# Mutational analysis of a nanobody designed against a RelE/ParE family toxin

Target, a type II toxin-antitoxin system RelE/ParE family toxin from an Acidobacteriota bacterium: MSYSLVYLPGAVRDLRKLPEDVAERARRGLERLARDPELGNRLAELLAGFWSYRVGDYRIMYQLRRRELLVLVVMIGHRRAIYERARGPRVSQANLSGSHARPSSPGGAM

Starting nanobody: QVQLVESGGGLVQAGGSLRLSCAASGSISNFLAMGWYRQAPGKQRELVAAITIVGSIKYADSVKGRFTLSRDNAKNTVYLQMNSLKPEDTAVYYCNVGSEDQYWGQGTQVTVSS

Folding the sequences together gives this model.
Amino acid sequence: MSYSLVYLPGAVRDLRKLPEDVAERARRGLERLARDPELGNRLAELLAGFWSYRVGDYRIMYQLRRRELLVLVVMIGHRRAIYERARGPRVSQANLSGSHARPSSPGGAM
Amino acid sequence: QVQLVESGGGLVQAGGSLRLSCAASGSISNFLAMGWYRQAPGKQRELVAAITIVGSIKYADSVKGRFTLSRDNAKNTVYLQMNSLKPEDTAVYYCNVGSEDQYWGQGTQVTVSS
Repeated sequence: MSYSLVYLPGAVRDLRKLPEDVAERARRGLERLARDPELGNRLAELLAGFWSYRVGDYRIMYQLRRRELLVLVVMIGHRRAIYERARGPRVSQANLSGSHARPSSPGGAM
Repeated sequence: QVQLVESGGGLVQAGGSLRLSCAASGSISNFLAMGWYRQAPGKQRELVAAITIVGSIKYADSVKGRFTLSRDNAKNTVYLQMNSLKPEDTAVYYCNVGSEDQYWGQGTQVTVSS
């Protein structure tokens, strides 16, 4: 059974801004999501109700509407900034044991 | 890359009102969700209100009917109108925004006295 892909205008713009090799991989990922939308990961807390699917260093953010058989694509973006923020307070190289743990609070989730 | 500027906290008597604002700056063109959390001393942080890119709004049960969340999409700013404030609303209020990344404000103190 296949889901229909529907895009927010911002997601269409996001897709068009991707480097061509990434855009092609993203399109293939979207085709996989249309066939199996639970391939992504559920998001929690502030972002509850959304899903994220990884394409290299990028993520496809979407909402799954099962009753309508829709995958609503809301955003496509690069994940690099997440790692820098997730280190917590910026201390030089001395900060850590290398854990990328956000504060364990659910409020730190995407 | 993204900085959050929170304002509007302070001291108010029970029954009063405050309006919090949170403006996001930087290079983010879209937010997946924006909202407010609060944390009272000795308690866990809790979501107060959130608005998503698809327009859905969620409130904690304890604030429904008293707090109103709104968003100015052009300015990437969220507002929390807090009416009929109670001493139980005393907490540090944190702006939280999410997209491909999550960003937290430094927090603003809200104190409601009897």

The site combined the target's strand residues V74, M75 and G77 with its loop residues L8, E45, L46, L47 and F50. The nanobody's L32, T52 and I53 gathered around F50, its A33, Y37 and N96 met L46, and its S99 and E100 lay against the strand. Numbering is sequential along each chain rather than by an antibody scheme.

All structures and outcomes described here were predicted, and none was measured. Each round mutated the parent, the best design up to that point.

## 1. G35V/S99T

G35V/S99T was far inferior to the parent by the score. Binder G35 had grazed target L46, and binder S99 had rested on target M75. No reliable pose emerged, so crowding by either branched replacement remained only a possibility.

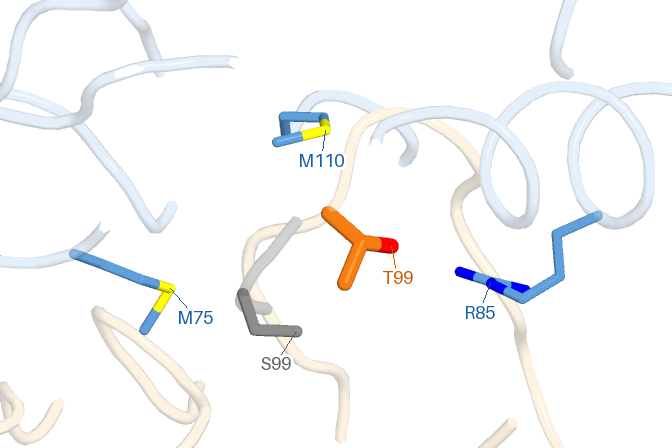
S99T on the parent's pose near M75, R85 and M110, with the old side chain gray, the new one orange and target residues blue. Dashes in these pictures mark polar contacts in a single prediction; the text follows the consensus of the predictions, so the two can differ.

## 2. I53Y

I53Y was expected to be a much weaker binder. In CDR2, isoleucine had nestled among the target's L8, F50 and V74. Tyrosine gave no dependable pose, perhaps because this hydrophobic patch could not accommodate a large ring with a polar tip.

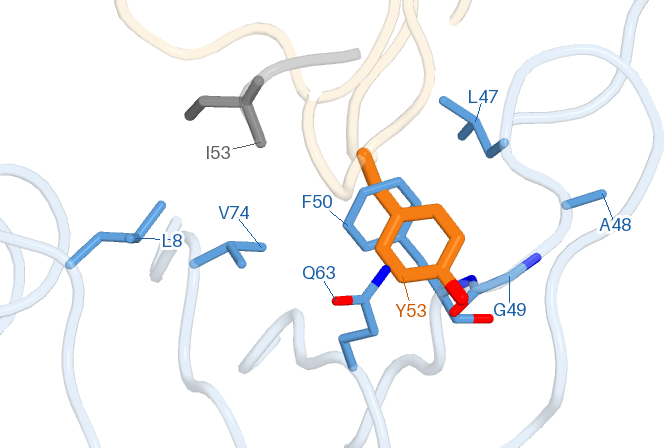
I53Y on the parent's pose, with target L8, F50 and V74.

## 3. S99F/Q102K

The score judged S99F/Q102K inferior. In a shifted pose, binder F99 exchanged target M75 for R59, M61 and I82, while K102 lost glutamine's faint contacts. New interactions elsewhere, including a hydrogen bond from binder K58 to the target's A48 backbone, evidently did not compensate.

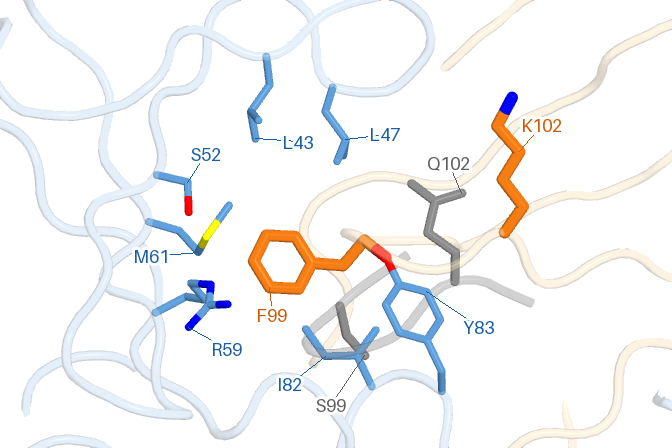
S99F/Q102K near target R59, M61 and I82, with the parent laid onto the new pose.

## 4. L32V/E100Q

L32V/E100Q was expected to be a stronger binder and became the parent. The shorter V32 in CDR1 kept target L47 and F50 but traded V74 for M75, while Q100 stayed on G77. As the pose adjusted, binder K58 bonded to the target's E45 backbone. Valine may have allowed a snugger fit, although the two mutations were not separated here.

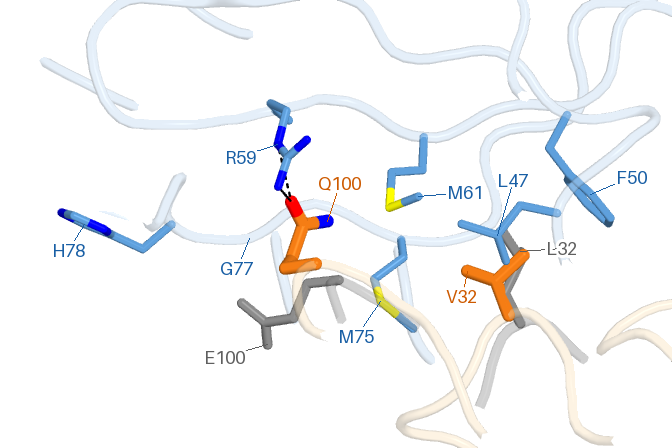
L32V/E100Q with target L47, F50, M75 and G77.

## 5. F31Y/K58R

F31Y/K58R proved superior by the score and was carried forward. Binder Y31, like phenylalanine, only brushed target M75. R58 hydrogen-bonded to the backbones of both E45 and L46 in the target, where lysine had reached only E45. Arginine's several donors offered a plausible explanation, though a contribution from Y31 could not be excluded.

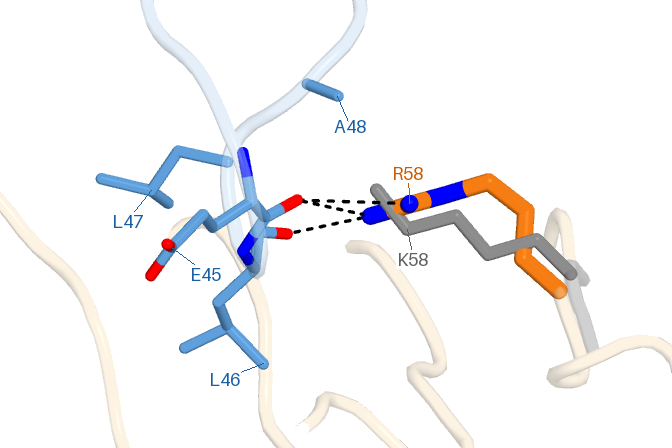
K58R beside the target's E45–A48 loop.

## 6. V32T/T52D

With V32T/T52D, a much weaker binder was expected. The parent's V32 had contacted target L47, F50, M61 and M75, and its T52 had leaned on F50. No credible pose remained; adding a hydroxyl and a charge against this nonpolar surface may have been costly.

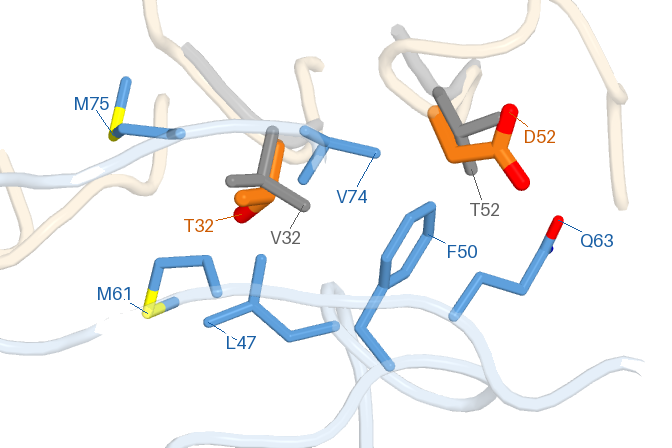
V32T/T52D on the parent's pose, with target L47, F50, M61 and M75.

## 7. A33L/N96F

A33L/N96F scored as markedly inferior. Binder L33 retained target L46, but F96 left it and merely skimmed R85. The nanobody moved, bringing its W104 onto target G88 and P89 while losing Y37's bond to the L46 backbone and Q100's contact with G77. The combined bulk probably exceeded the space around L46.

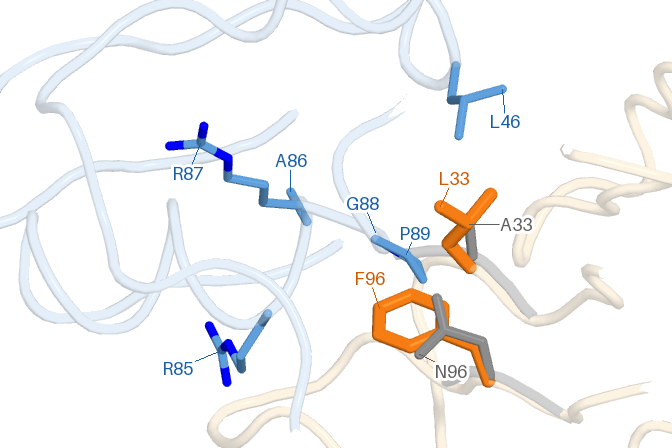
A33L/N96F near target L46 and R85, with the parent laid onto the new pose.

## 8. Q100E

Q100E was about level with the parent by the score and was not retained. Glutamate formed a salt bridge with target R59 but surrendered glutamine's contact with G77 and its bond to the H78 backbone. This apparently even exchange suggested that round 4 had owed more to L32V.

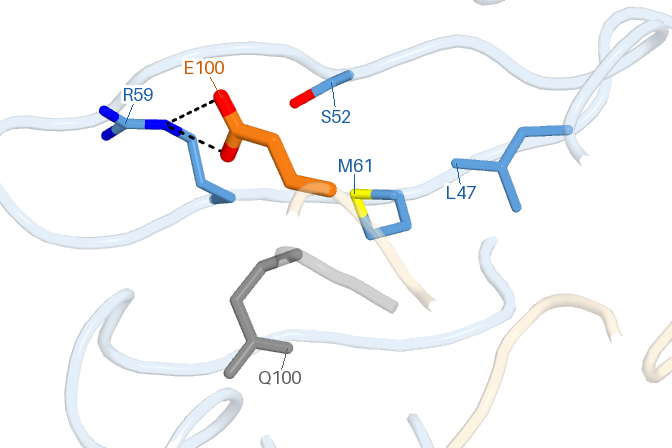
Q100E near target R59 and M61, with the parent laid onto the new pose.

## 9. Q102M

Q102M was expected to be a stronger binder and replaced the parent. Glutamine in CDR3 had scarcely reached target L47, whereas methionine packed against the target's L46, L47 and S99. A flexible, nonpolar side chain presumably suited the two leucines. The pose also shifted, adding a bond from the binder's Q100 backbone to target R59 and placing binder W104 on target P103.

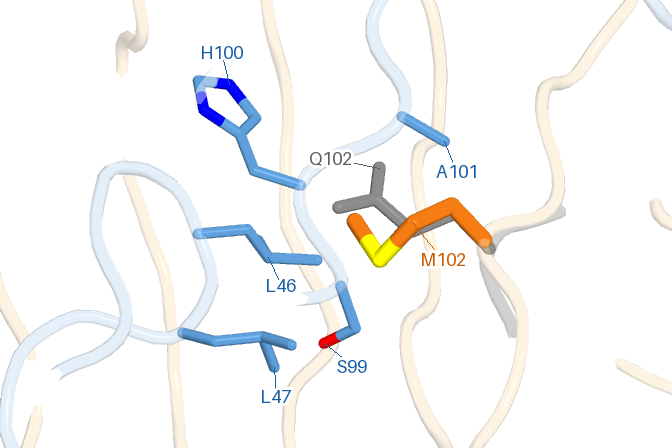
Q102M near target L46, L47 and S99, with the parent laid onto the new pose.

## 10. I53L

By the score, I53L was greatly inferior. Leucine kept target L8 and V74 but lost F50, and the altered pose lacked both interactions gained elsewhere in round 9. Since the two residues are isomers, side-chain shape seemed to matter beyond hydrophobicity.

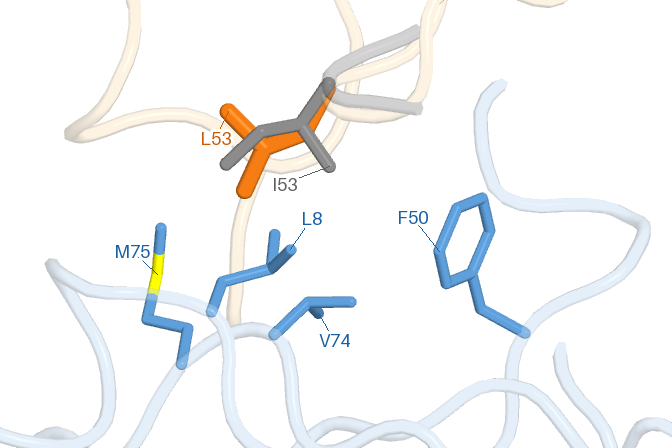
I53L with target L8, F50 and V74.

## 11. G35S/R58A

G35S/R58A was expected to be a far weaker binder. No pose could be assigned with confidence. Alanine could not supply arginine's bonds to the target's E45 and L46 backbones, and serine added bulk beside L46; either might have been responsible.

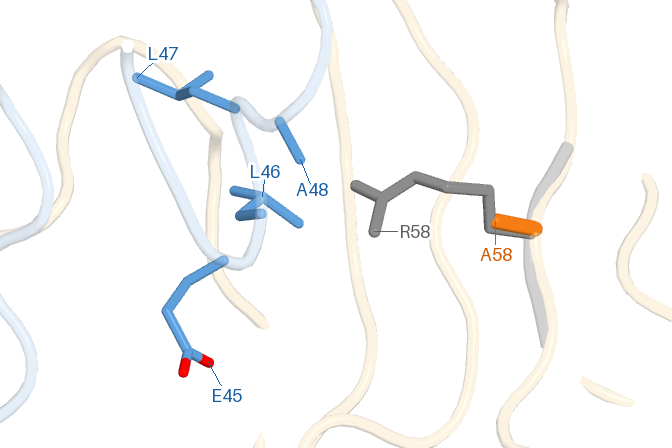
R58A on the parent's pose, beside target E45 and L46.

## 12. I53F

The score placed I53F far below the parent. Isoleucine's fit against target L8, F50 and V74 gave way to an uncertain pose. Phenylalanine lacks a hydroxyl, so polarity alone was unlikely to explain round 2; an aromatic ring itself appeared ill suited.

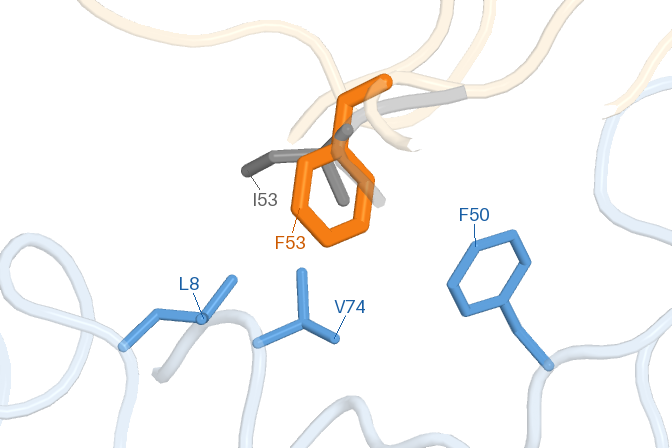
I53F with target L8, F50 and V74.

## 13. A50Y/M102S

A much weaker binder was expected from A50Y/M102S. Binder A50 had sat at the edge of target L46, and M102 had covered that leucine and its neighbour. The variant had no trustworthy pose, consistent with crowding by tyrosine, loss of methionine's packing, or both.

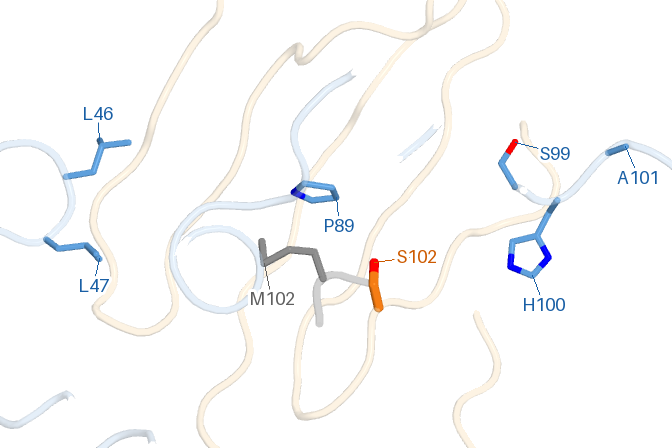
M102S with target L46, L47 and S99.

## 14. V32L/D101G

V32L/D101G was inferior by the score. Binder L32 returned to target V74 at the expense of M61 and M75, and G101 abandoned aspartate's contact with R80. Binder S99 also left M75, and Q100 lost its backbone bond to R59. This fitted a preference for valine at 32 without isolating it.

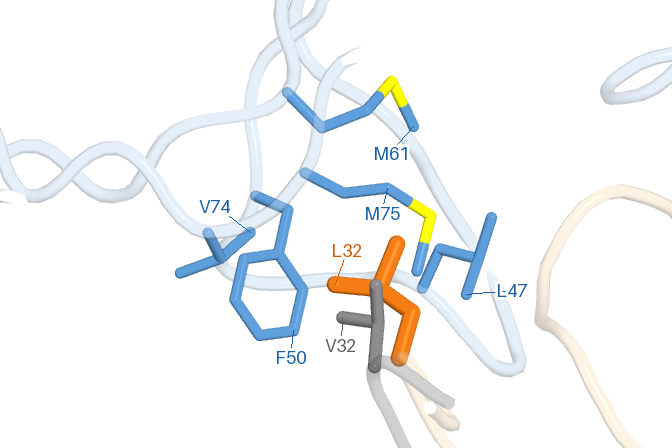
V32L with target L47, F50, M61, V74 and M75.

## 15. R58N/D101N

R58N/D101N was expected to be a weaker binder. Binder N101 stayed on target R80 and added a bond to its backbone, but N58 made no lasting contact. Asparagine was probably too short to reach the target's E45–L46 backbone, although removing the negative charge near R80 may also have mattered.

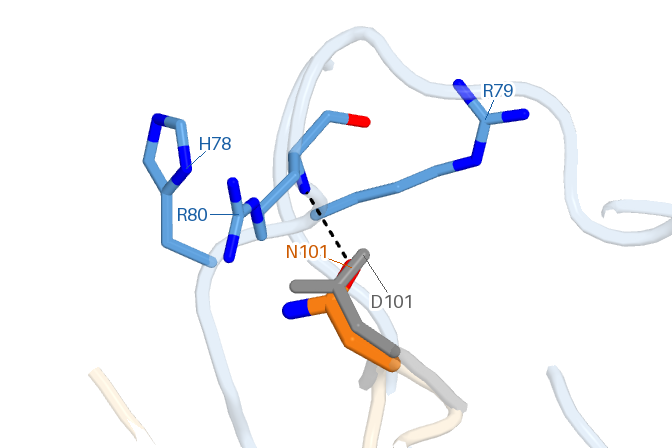
D101N near target H78, R79 and R80, with the parent laid onto the new pose.

## 16. R58E

R58E alone was far inferior by the score. Arginine's two backbone partners, target E45 and L46, found no counterpart in a reliable pose. A carboxylate cannot donate hydrogen bonds to backbone carbonyls and may also have been repelled by E45.

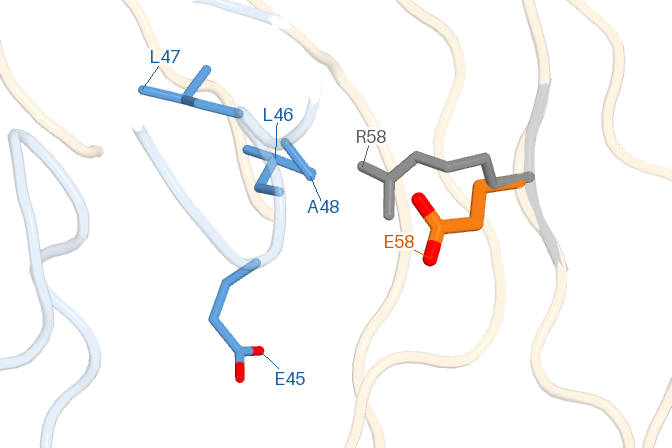
R58E on the parent's pose, beside target E45 and L46.

## 17. G35F/S99Y

For G35F/S99Y, the expectation was a much weaker binder. Rings replaced small residues next to target L46 and M75, and no convincing pose was found. Every enlargement at binder position 35 or 99 had fared poorly, suggesting limited room, but none had been tested alone.

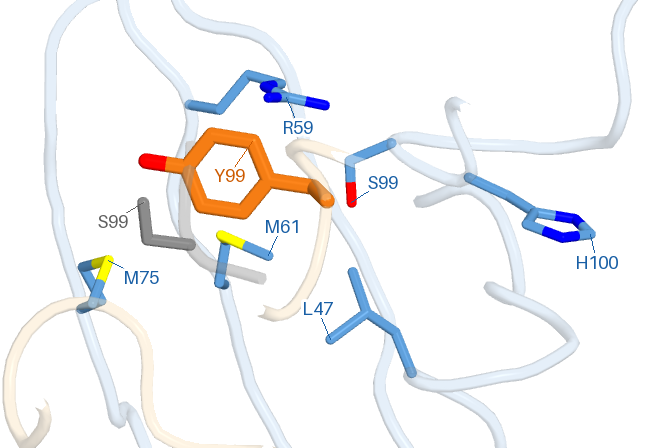
S99Y on the parent's pose, with target R59, M61 and M75.

## 18. T52I

T52I was substantially inferior by the score. Threonine had packed against target F50, yet the more hydrophobic isoleucine yielded no settled pose. The contacts did not explain this, though threonine's size or hydroxyl may have helped shape CDR2.

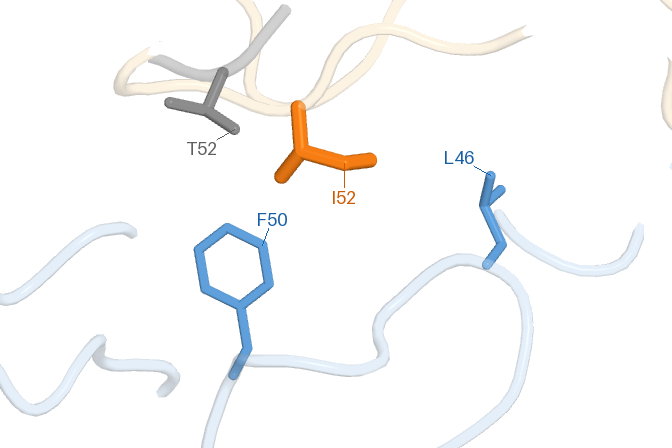
T52I with target L46 and F50.

## The final design and the target's preferences

The best design, from round 9, carried F31Y/L32V/K58R/E100Q/Q102M. It had a confidently predicted interface and was expected to be a much stronger binder than the starting nanobody.

Final nanobody: QVQLVESGGGLVQAGGSLRLSCAASGSISNYVAMGWYRQAPGKQRELVAAITIVGSIRYADSVKGRFTLSRDNAKNTVYLQMNSLKPEDTAVYYCNVGSQDMYWGQGTQVTVSS

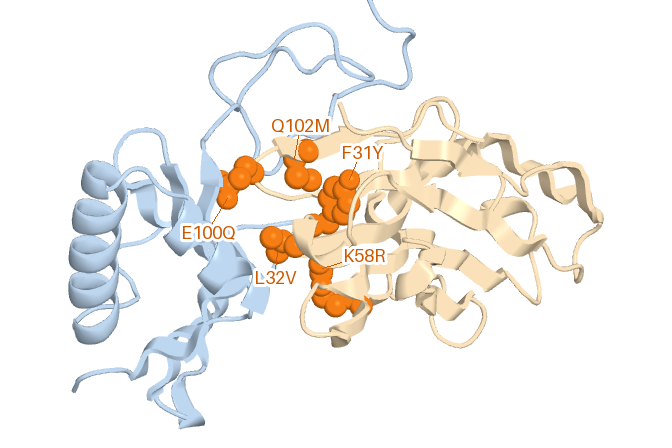
The final complex, with the target pale blue, the binder pale orange and side chains that differ from the start as orange spheres.

The predictions favored closely fitted side chains on the target's hydrophobic surface: isoleucine at binder position 53 against L8, F50 and V74, threonine at 52 against F50, methionine at 102 over L46 and L47, and probably valine at 32 against L47, F50, M61 and M75.

Among polar contacts, they favored a long hydrogen-bond donor, arginine, at binder position 58 for the target's E45–L46 backbone. Binder Y37, never mutated, bonded to the same loop, and D101 rested on target R80. Position 100 accepted either glutamine or glutamate near target R59.

The predictions disfavored leucine or aromatics at binder position 53, isoleucine at 52, and glutamate at 58. On the weaker evidence of paired mutations, they also argued against short side chains at 58, added polarity at 32 and 52, and greater bulk at 33, 35, 50, 96 and 99.